# Nanobody design against a PKD domain-containing protein

The target is a PKD domain-containing protein from an unclassified Flavobterium: MKKIATFIILGVVFFMTNSCGKDVEESIIDCLGETALASVKYAADPANPKKINFTYQYDGKGTLHSVKWTFGDGKTETVNGNTVSHIYETAGGYSAEGDAVVSINKSQCTLIHKKGVTVE

The starting nanobody, numbered sequentially along its chain: EVQLAESGGGLVEPGGSLRLSCAASGRTSGILAMGWGRQAPGKQRELVATITRRGTERYVDSVKGRFTISRDNAKNTVYLQMNSLKPEDTAVYYCNAFSRISPNRFRTSWGQGTQVTVSS

Folding the sequences together gives this model.
């Protein structure tokens, strides 16, 4: 983040430093709004209970560019769409994670959503 | 991880008031913003009110002037004062925390929810 423009007039510079924080704050507000419109969902494949179909659901006004999936069994996969299928070798509980790159207005955010997955 | 505990939901008559509380615990130092979402039966979850670490508040239009979000930074607790409640406000209300995990990487956490029912 840029720039404390001047330290020389410290009393005055405090005000300018606070003004720089507004751009970061607007990025936080933009990203936070999109977070509430995103979630990770899953369903087991009807034919194979160890095959899990994940969806990164994003209903916001921004653009979803990619999702990096971390499946909790040590494997990962990055897709340019919002869905992925993964076959777990062993039944059990896993913590799956979707790291979505989303852009909105002047902001770009990697939004991380986790979902507990029970594999039978 | 961040854990979120909501309280304060209940049954209230139209025109009444409720105050929701949400306490965050765990890895709270990374929390940049907290807020409240709600989900009515058959509807998508919507973000209702948010407040950033710096105190910037955001509301959806349907609750502006009726709901007030506030934050006690020392306790990592967020409150939602809900006044002039309408039957349309009936929903499960979820606390939300928006955390920085690393540069440009953000995670959202949701609580278990507290039911708010507005009916005569």

All structures and binding changes here are computational predictions, unconfirmed by measurement.

## Round 1: A33G/R107G

The A33G/R107G variant is predicted to keep about the binding strength of the starting design. The swaps remove side chains from CDR1 and CDR3, but neither design docks convincingly, so there are no contacts to interpret. The start remains the running best.

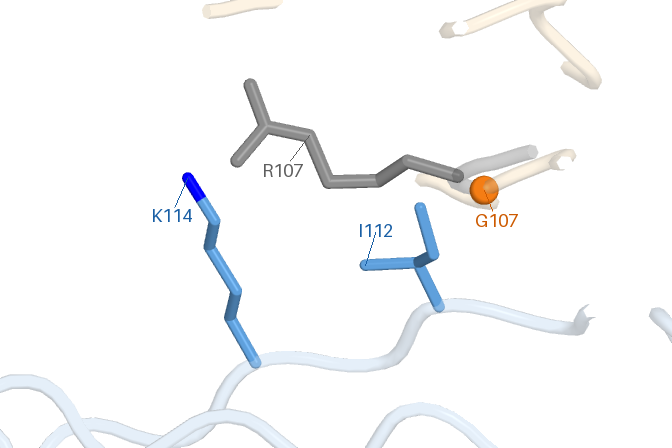
R107G, with the old side chain in gray, the new residue in orange and target I112 and K114 in blue. Here and below, any dashes link polar atoms that lie close in one sampled model; the text goes by what most predictions agree on, which may be fewer bonds.

## Round 2: A33K

A33K makes the nanobody a worse predicted binder and is dropped. A long, charged side chain replaces a methyl in CDR1, but with the docking still uncertain, the structure offers no explanation.

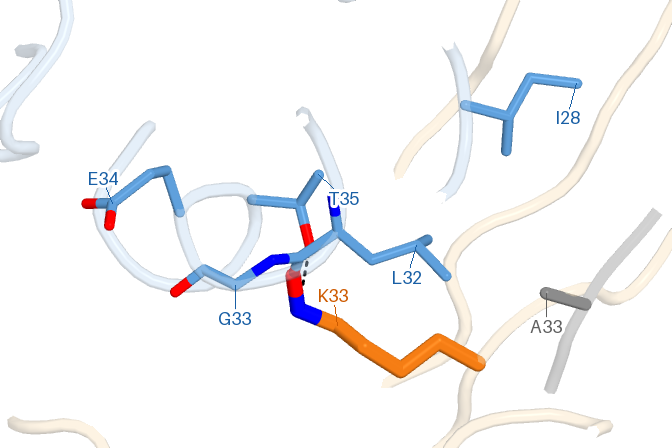
A33K with target I28, L32, G33, E34 and T35.

## Round 3: F106Y

Following F106Y, predicted binding is enhanced, and the swap is kept. A credible complex now emerges: Y106 in CDR3 lies against target C31 and C109, and its backbone hydrogen-bonds to that of target strand residues T110 and I112. Phenylalanine has the same backbone, so these contacts leave the hydroxyl's benefit unexplained.

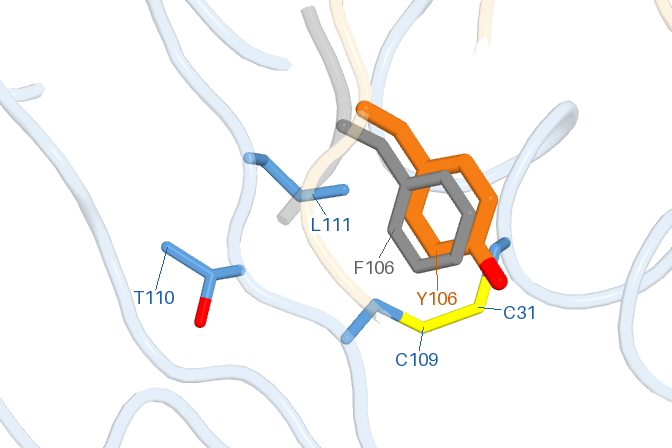
F106Y with target C31, C109, T110 and L111.

## Round 4: T108V

On its own, T108V appears to favor predicted binding strongly, and it joins the running best. The CDR3 threonine touches target T35, while valine reaches A36 as well. Trading a hydroxyl for a methyl probably suits this fairly apolar helical patch.

Elsewhere, binder L47 gains target L32, binder T50 moves from target L32 to I29, and binder R58 gains a salt bridge to target D30. Binder F98 and Y106 release target T35 and C31, respectively.

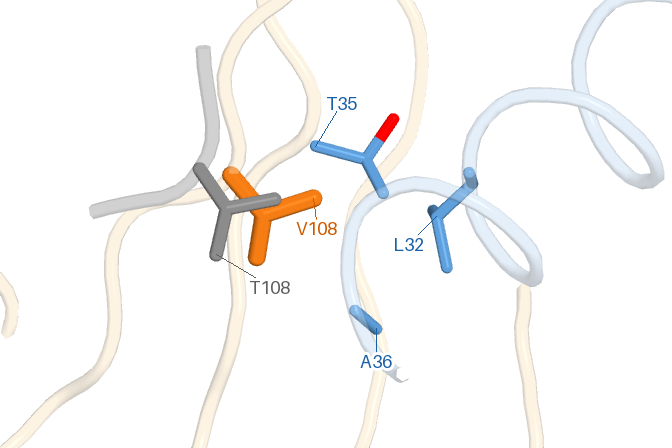
T108V with target L32, T35 and A36.

## Round 5: R58K/R105V

The modelled interaction of R58K/R105V loses much strength against the running best, so neither swap stays. In CDR2, K58 still touches target I29 but lacks the arginine's salt bridges to target E26 and D30. In CDR3, V105 gives up salt bridges to target E97 and D99 and packing against T110 and I112. Losing charge pairing in both loops at once may be the cost, though neither swap is isolated.

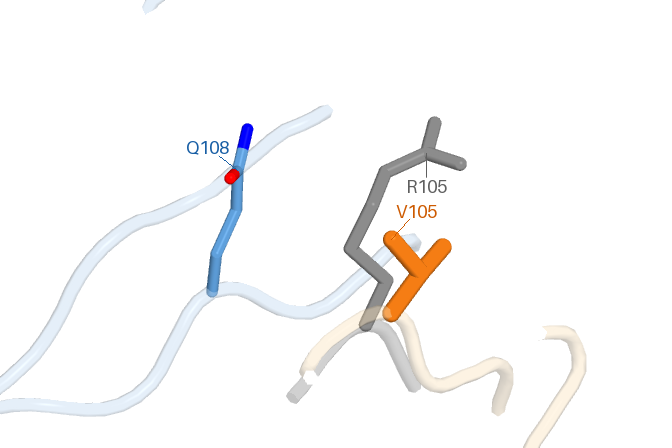
R105V with target Q108, the old binder superposed on the new pose.

## Round 6: R107K

R107K leaves the nanobody binding about the same in the prediction and is not adopted. Binder R107 sits near the like-charged target K114, whereas lysine just grazes target T35 and I112. Neither side chain seems to contribute much in this pose.

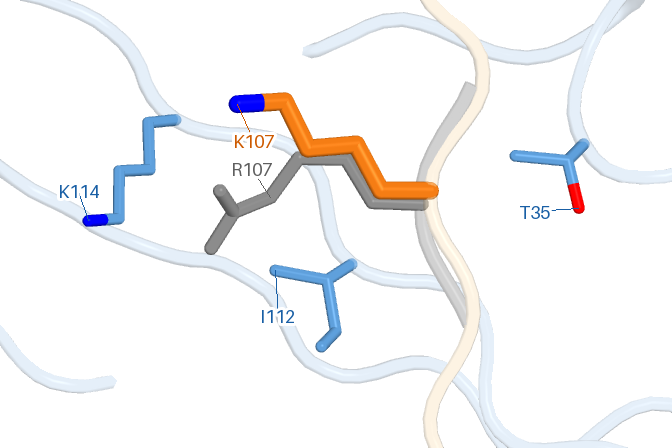
R107K with target T35, I112 and K114.

## Round 7: R107H

Following R107H, computed binding is essentially unaltered, so arginine stays. Histidine also only brushes target T35 and I112. Since a mostly neutral side chain brings no gain, repulsion from target K114 is probably minor.

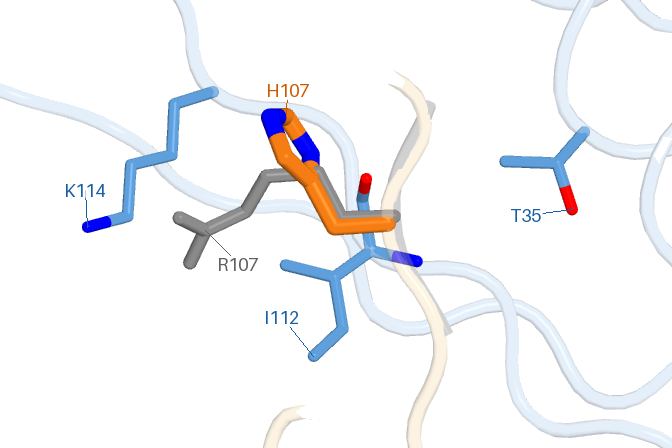
R107H with target T35, I112 and K114.

## Round 8: R58Y/F98L

Taken as a pair, R58Y/F98L appears to favor predicted binding, and both swaps carry forward. Y58 keeps the packing against target I29 without the arginine's salt bridges, which therefore look dispensable here. In CDR3, L98 retains target I28 and L32 but gives up C31.

The nanobody also shifts. Its N104 gains a backbone hydrogen bond to target Q108, its Y106 reaches target S27, its T50 returns from target I29 to L32, and its T52 leaves target E25 and I29. This reseating may explain the gain, which cannot be assigned to either swap.

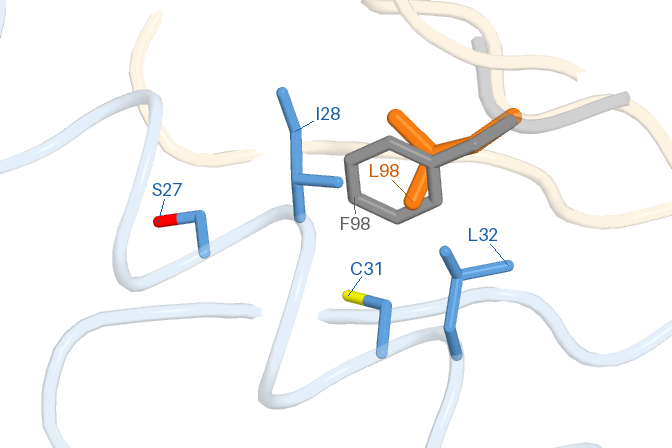
F98L with target S27, I28, C31 and L32, the old binder superposed on the new pose.

## Round 9: N104D/Y106L

The N104D/Y106L interaction is predicted to be far weaker than that of the running best, and the pair is discarded. D104 loses the backbone bond to target Q108. L106 keeps target C31 but loses the tyrosine's packing against S27 and S107 and its backbone bonds to Q108 and T110. CDR3 seems to peel off the strand, since binder R107 also loses a salt bridge to target D99, and binder S109 leaves target I112.

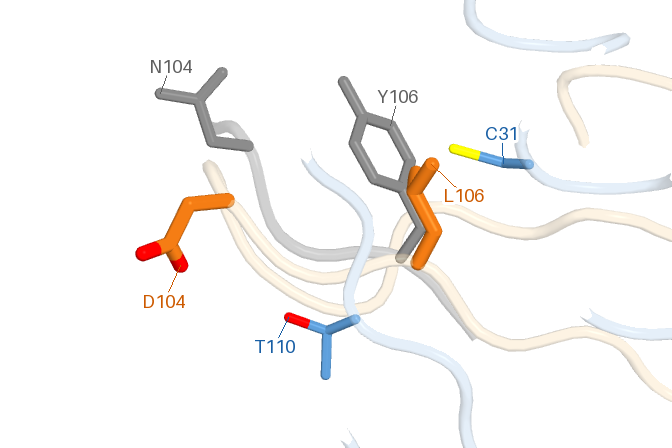
N104D/Y106L with target C31 and T110, the old binder superposed on the new pose.

## Round 10: A33M

A33M makes the nanobody a far worse predicted binder, so alanine stays. Alanine only skims target I28, while methionine presses against target I28, I29 and L32, and binder Y58 loses its hold on that I29. The extra bulk probably crowds a site that neighboring side chains already serve well.

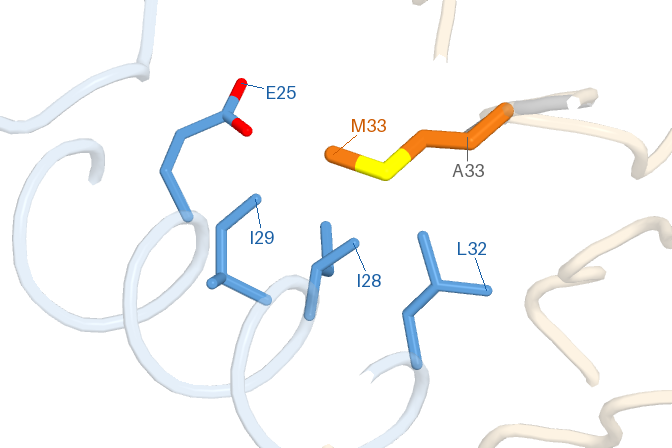
A33M with target E25, I28, I29 and L32, the old binder superposed on the new pose.

## Round 11: Y106L

Following Y106L alone, predicted binding is sharply reduced, and tyrosine is retained. The variant no longer docks reliably, so this swap is damaging even without N104D. Tyrosine spans target helix residues S27 and C31 and strand residue S107, and the shorter leucine presumably cannot bridge them or steady the backbone pairing.

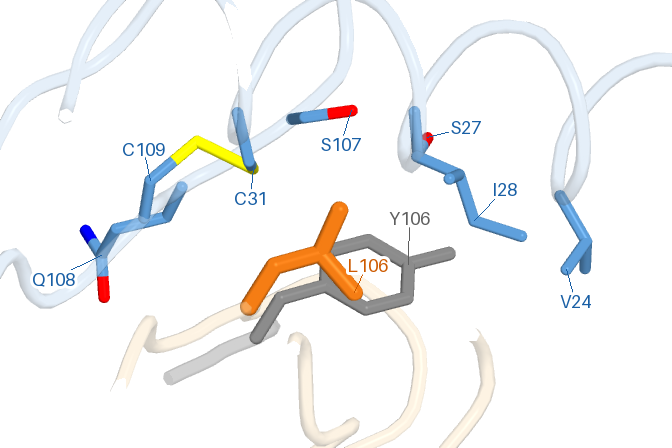
Y106L superposed on the earlier design's pose, with target residues including S27, C31, S107 and Q108.

## Round 12: T50P/S109N

Taken together, T50P/S109N appears to disfavor computed binding and is set aside. P50 in CDR2 still contacts target L32, but N109 in CDR3 only grazes target I112, where serine packs, and binder L47 loses target A36. Looser packing or backbone strain from proline could be responsible.

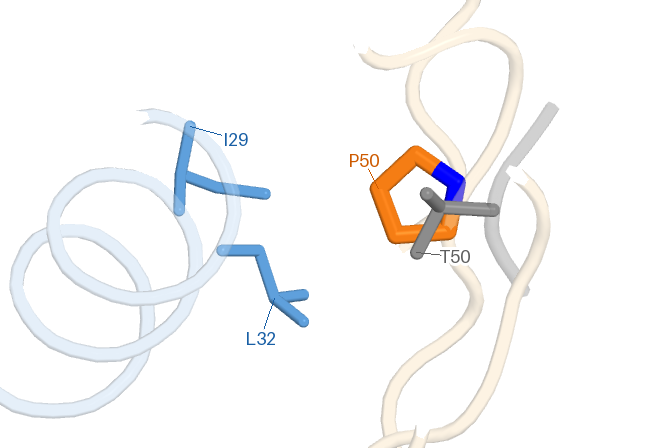
T50P with target I29 and L32.

## Round 13: R54E/I101T

The modelled R54E/I101T interaction loses a great deal of strength against the running best, and both swaps are dropped. No reliable docking remains, although binder R54 only brushes target G21 and E25 beforehand and binder I101 has no persistent contact. Glutamate might be repelled by target E25, but such light contacts do not explain so large a loss.

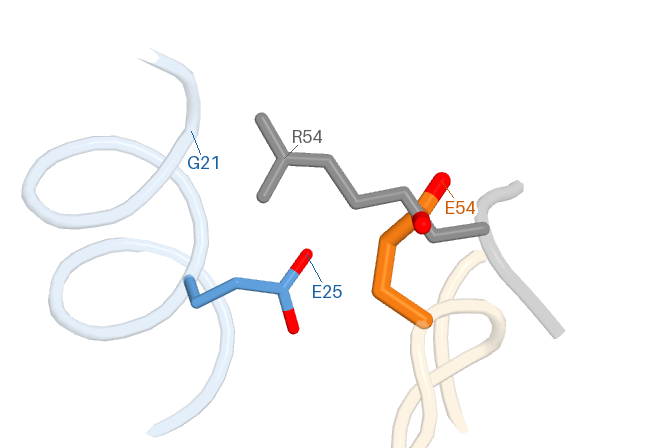
R54E with target G21 and E25.

## Round 14: L32G

L32G makes the nanobody bind far worse in the prediction and is rejected. This CDR1 leucine rests on target I28, which glycine cannot reach. The pose shifts, and although binder R54 gains a salt bridge to target E25, binder N104 loses its backbone bond to target Q108 and binder Y106 leaves target S27 and S107. The leucine probably helps seat the whole nanobody.

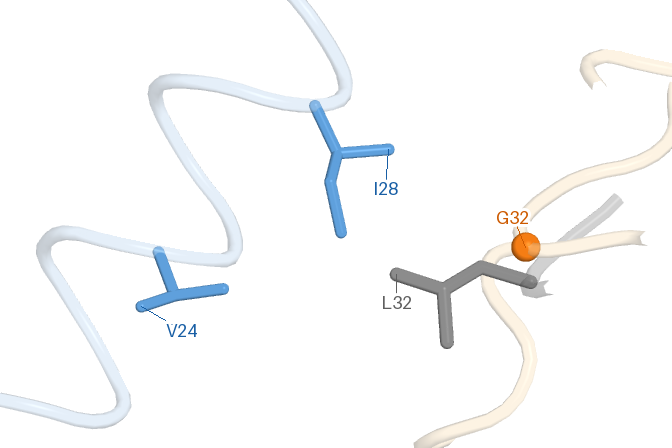
L32G with target V24 and I28.

## Round 15: V108A

Following V108A, expected binding is greatly reduced, so valine stays. In the running best, V108 packs against target C31, T35 and L111 and pairs its backbone with target T110 and I112. Alanine keeps only T35, and binder Y106 again loses target S27 and S107. Since valine also beats threonine, the site seems to need both branched bulk and an apolar surface.

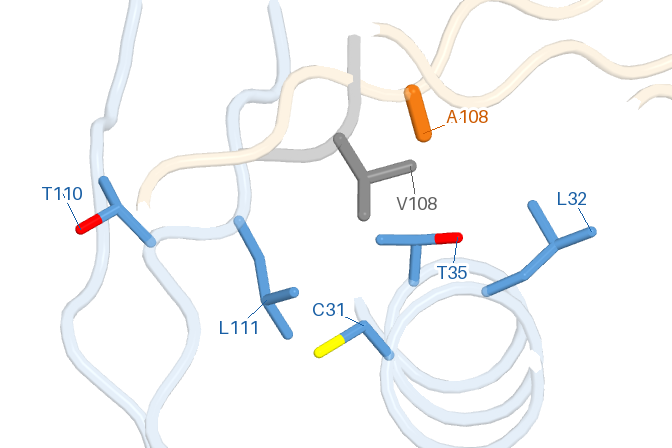
V108A with target C31, L32, T35, T110 and L111.

## Round 16: L32I

By itself, L32I appears to disfavor predicted binding and is not kept. Isoleucine still meets target I28, but the nanobody moves. Its T52 gains target E25 and I29, while its L47, L98 and N104 lose target L32, I28 and Q108, respectively. Leucine's particular shape seems to matter as well as its hydrophobicity.

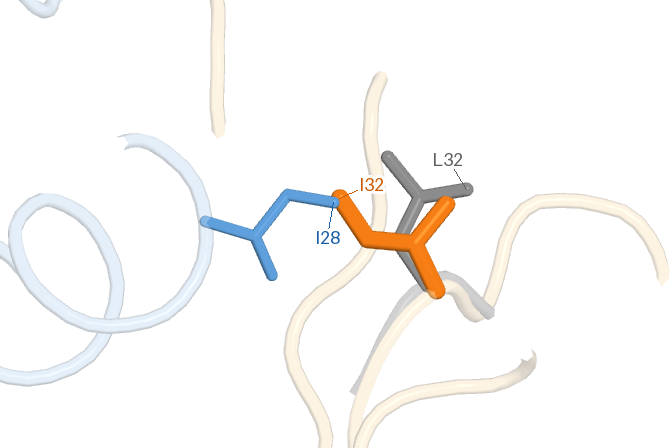
L32I with target I28, the old binder superposed on the new pose.

## Round 17: G30N/R105N

The G30N/R105N interaction is predicted to gain strength over the running best, and both swaps are kept. Position 30 in CDR1 has no lasting target contact before or after. N105 only grazes target Q108, to which the arginine hydrogen-bonds, and binder V108 loses target L111. The contacts do not explain the gain, and neither swap can be credited alone.

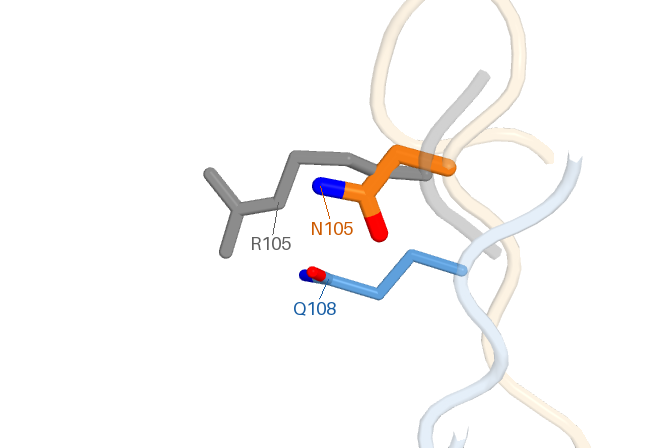
R105N with target Q108, the old binder superposed on the new pose.

## The final design

The best design comes from round 17 and carries G30N/R58Y/F98L/R105N/F106Y/T108V. It docks confidently and is predicted to bind far better than the start.

Its sequence: EVQLAESGGGLVEPGGSLRLSCAASGRTSNILAMGWGRQAPGKQRELVATITRRGTEYYVDSVKGRFTISRDNAKNTVYLQMNSLKPEDTAVYYCNALSRISPNNYRVSWGQGTQVTVSS

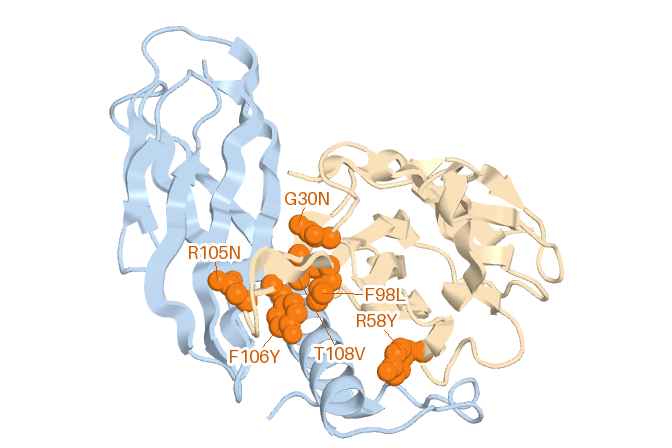
The final complex, with the target pale blue, the binder pale orange and side chains that differ from the start as orange spheres.

## What this target wants from a binder

The predictions favor a CDR3 that pairs its backbone with target Q108, T110 and I112 while tyrosine at binder 106 and valine at 108 pack against target helical residues S27, C31 and T35. Binder R107 ends up salt-bridged to target D99, although it tolerates substitution in an earlier pose.

They also favor closely fitted hydrophobic cover over target I28, I29 and L32, supplied by binder A33, L47, T50, Y58 and L98, with leucine preferred at binder 32. Hydrogen bonds complete the interface, from binder T56 and Y58 to target E25, and from framework Q44 and W110 to target D59 and T35, respectively.

On the binder, the predictions argue against long side chains at 33, glycine or isoleucine at 32, leucine at 106, and a smaller or more polar residue at 108. R58K/R105V, T50P/S109N and R54E/I101T are disfavored too, but the evidence covers them only as pairs.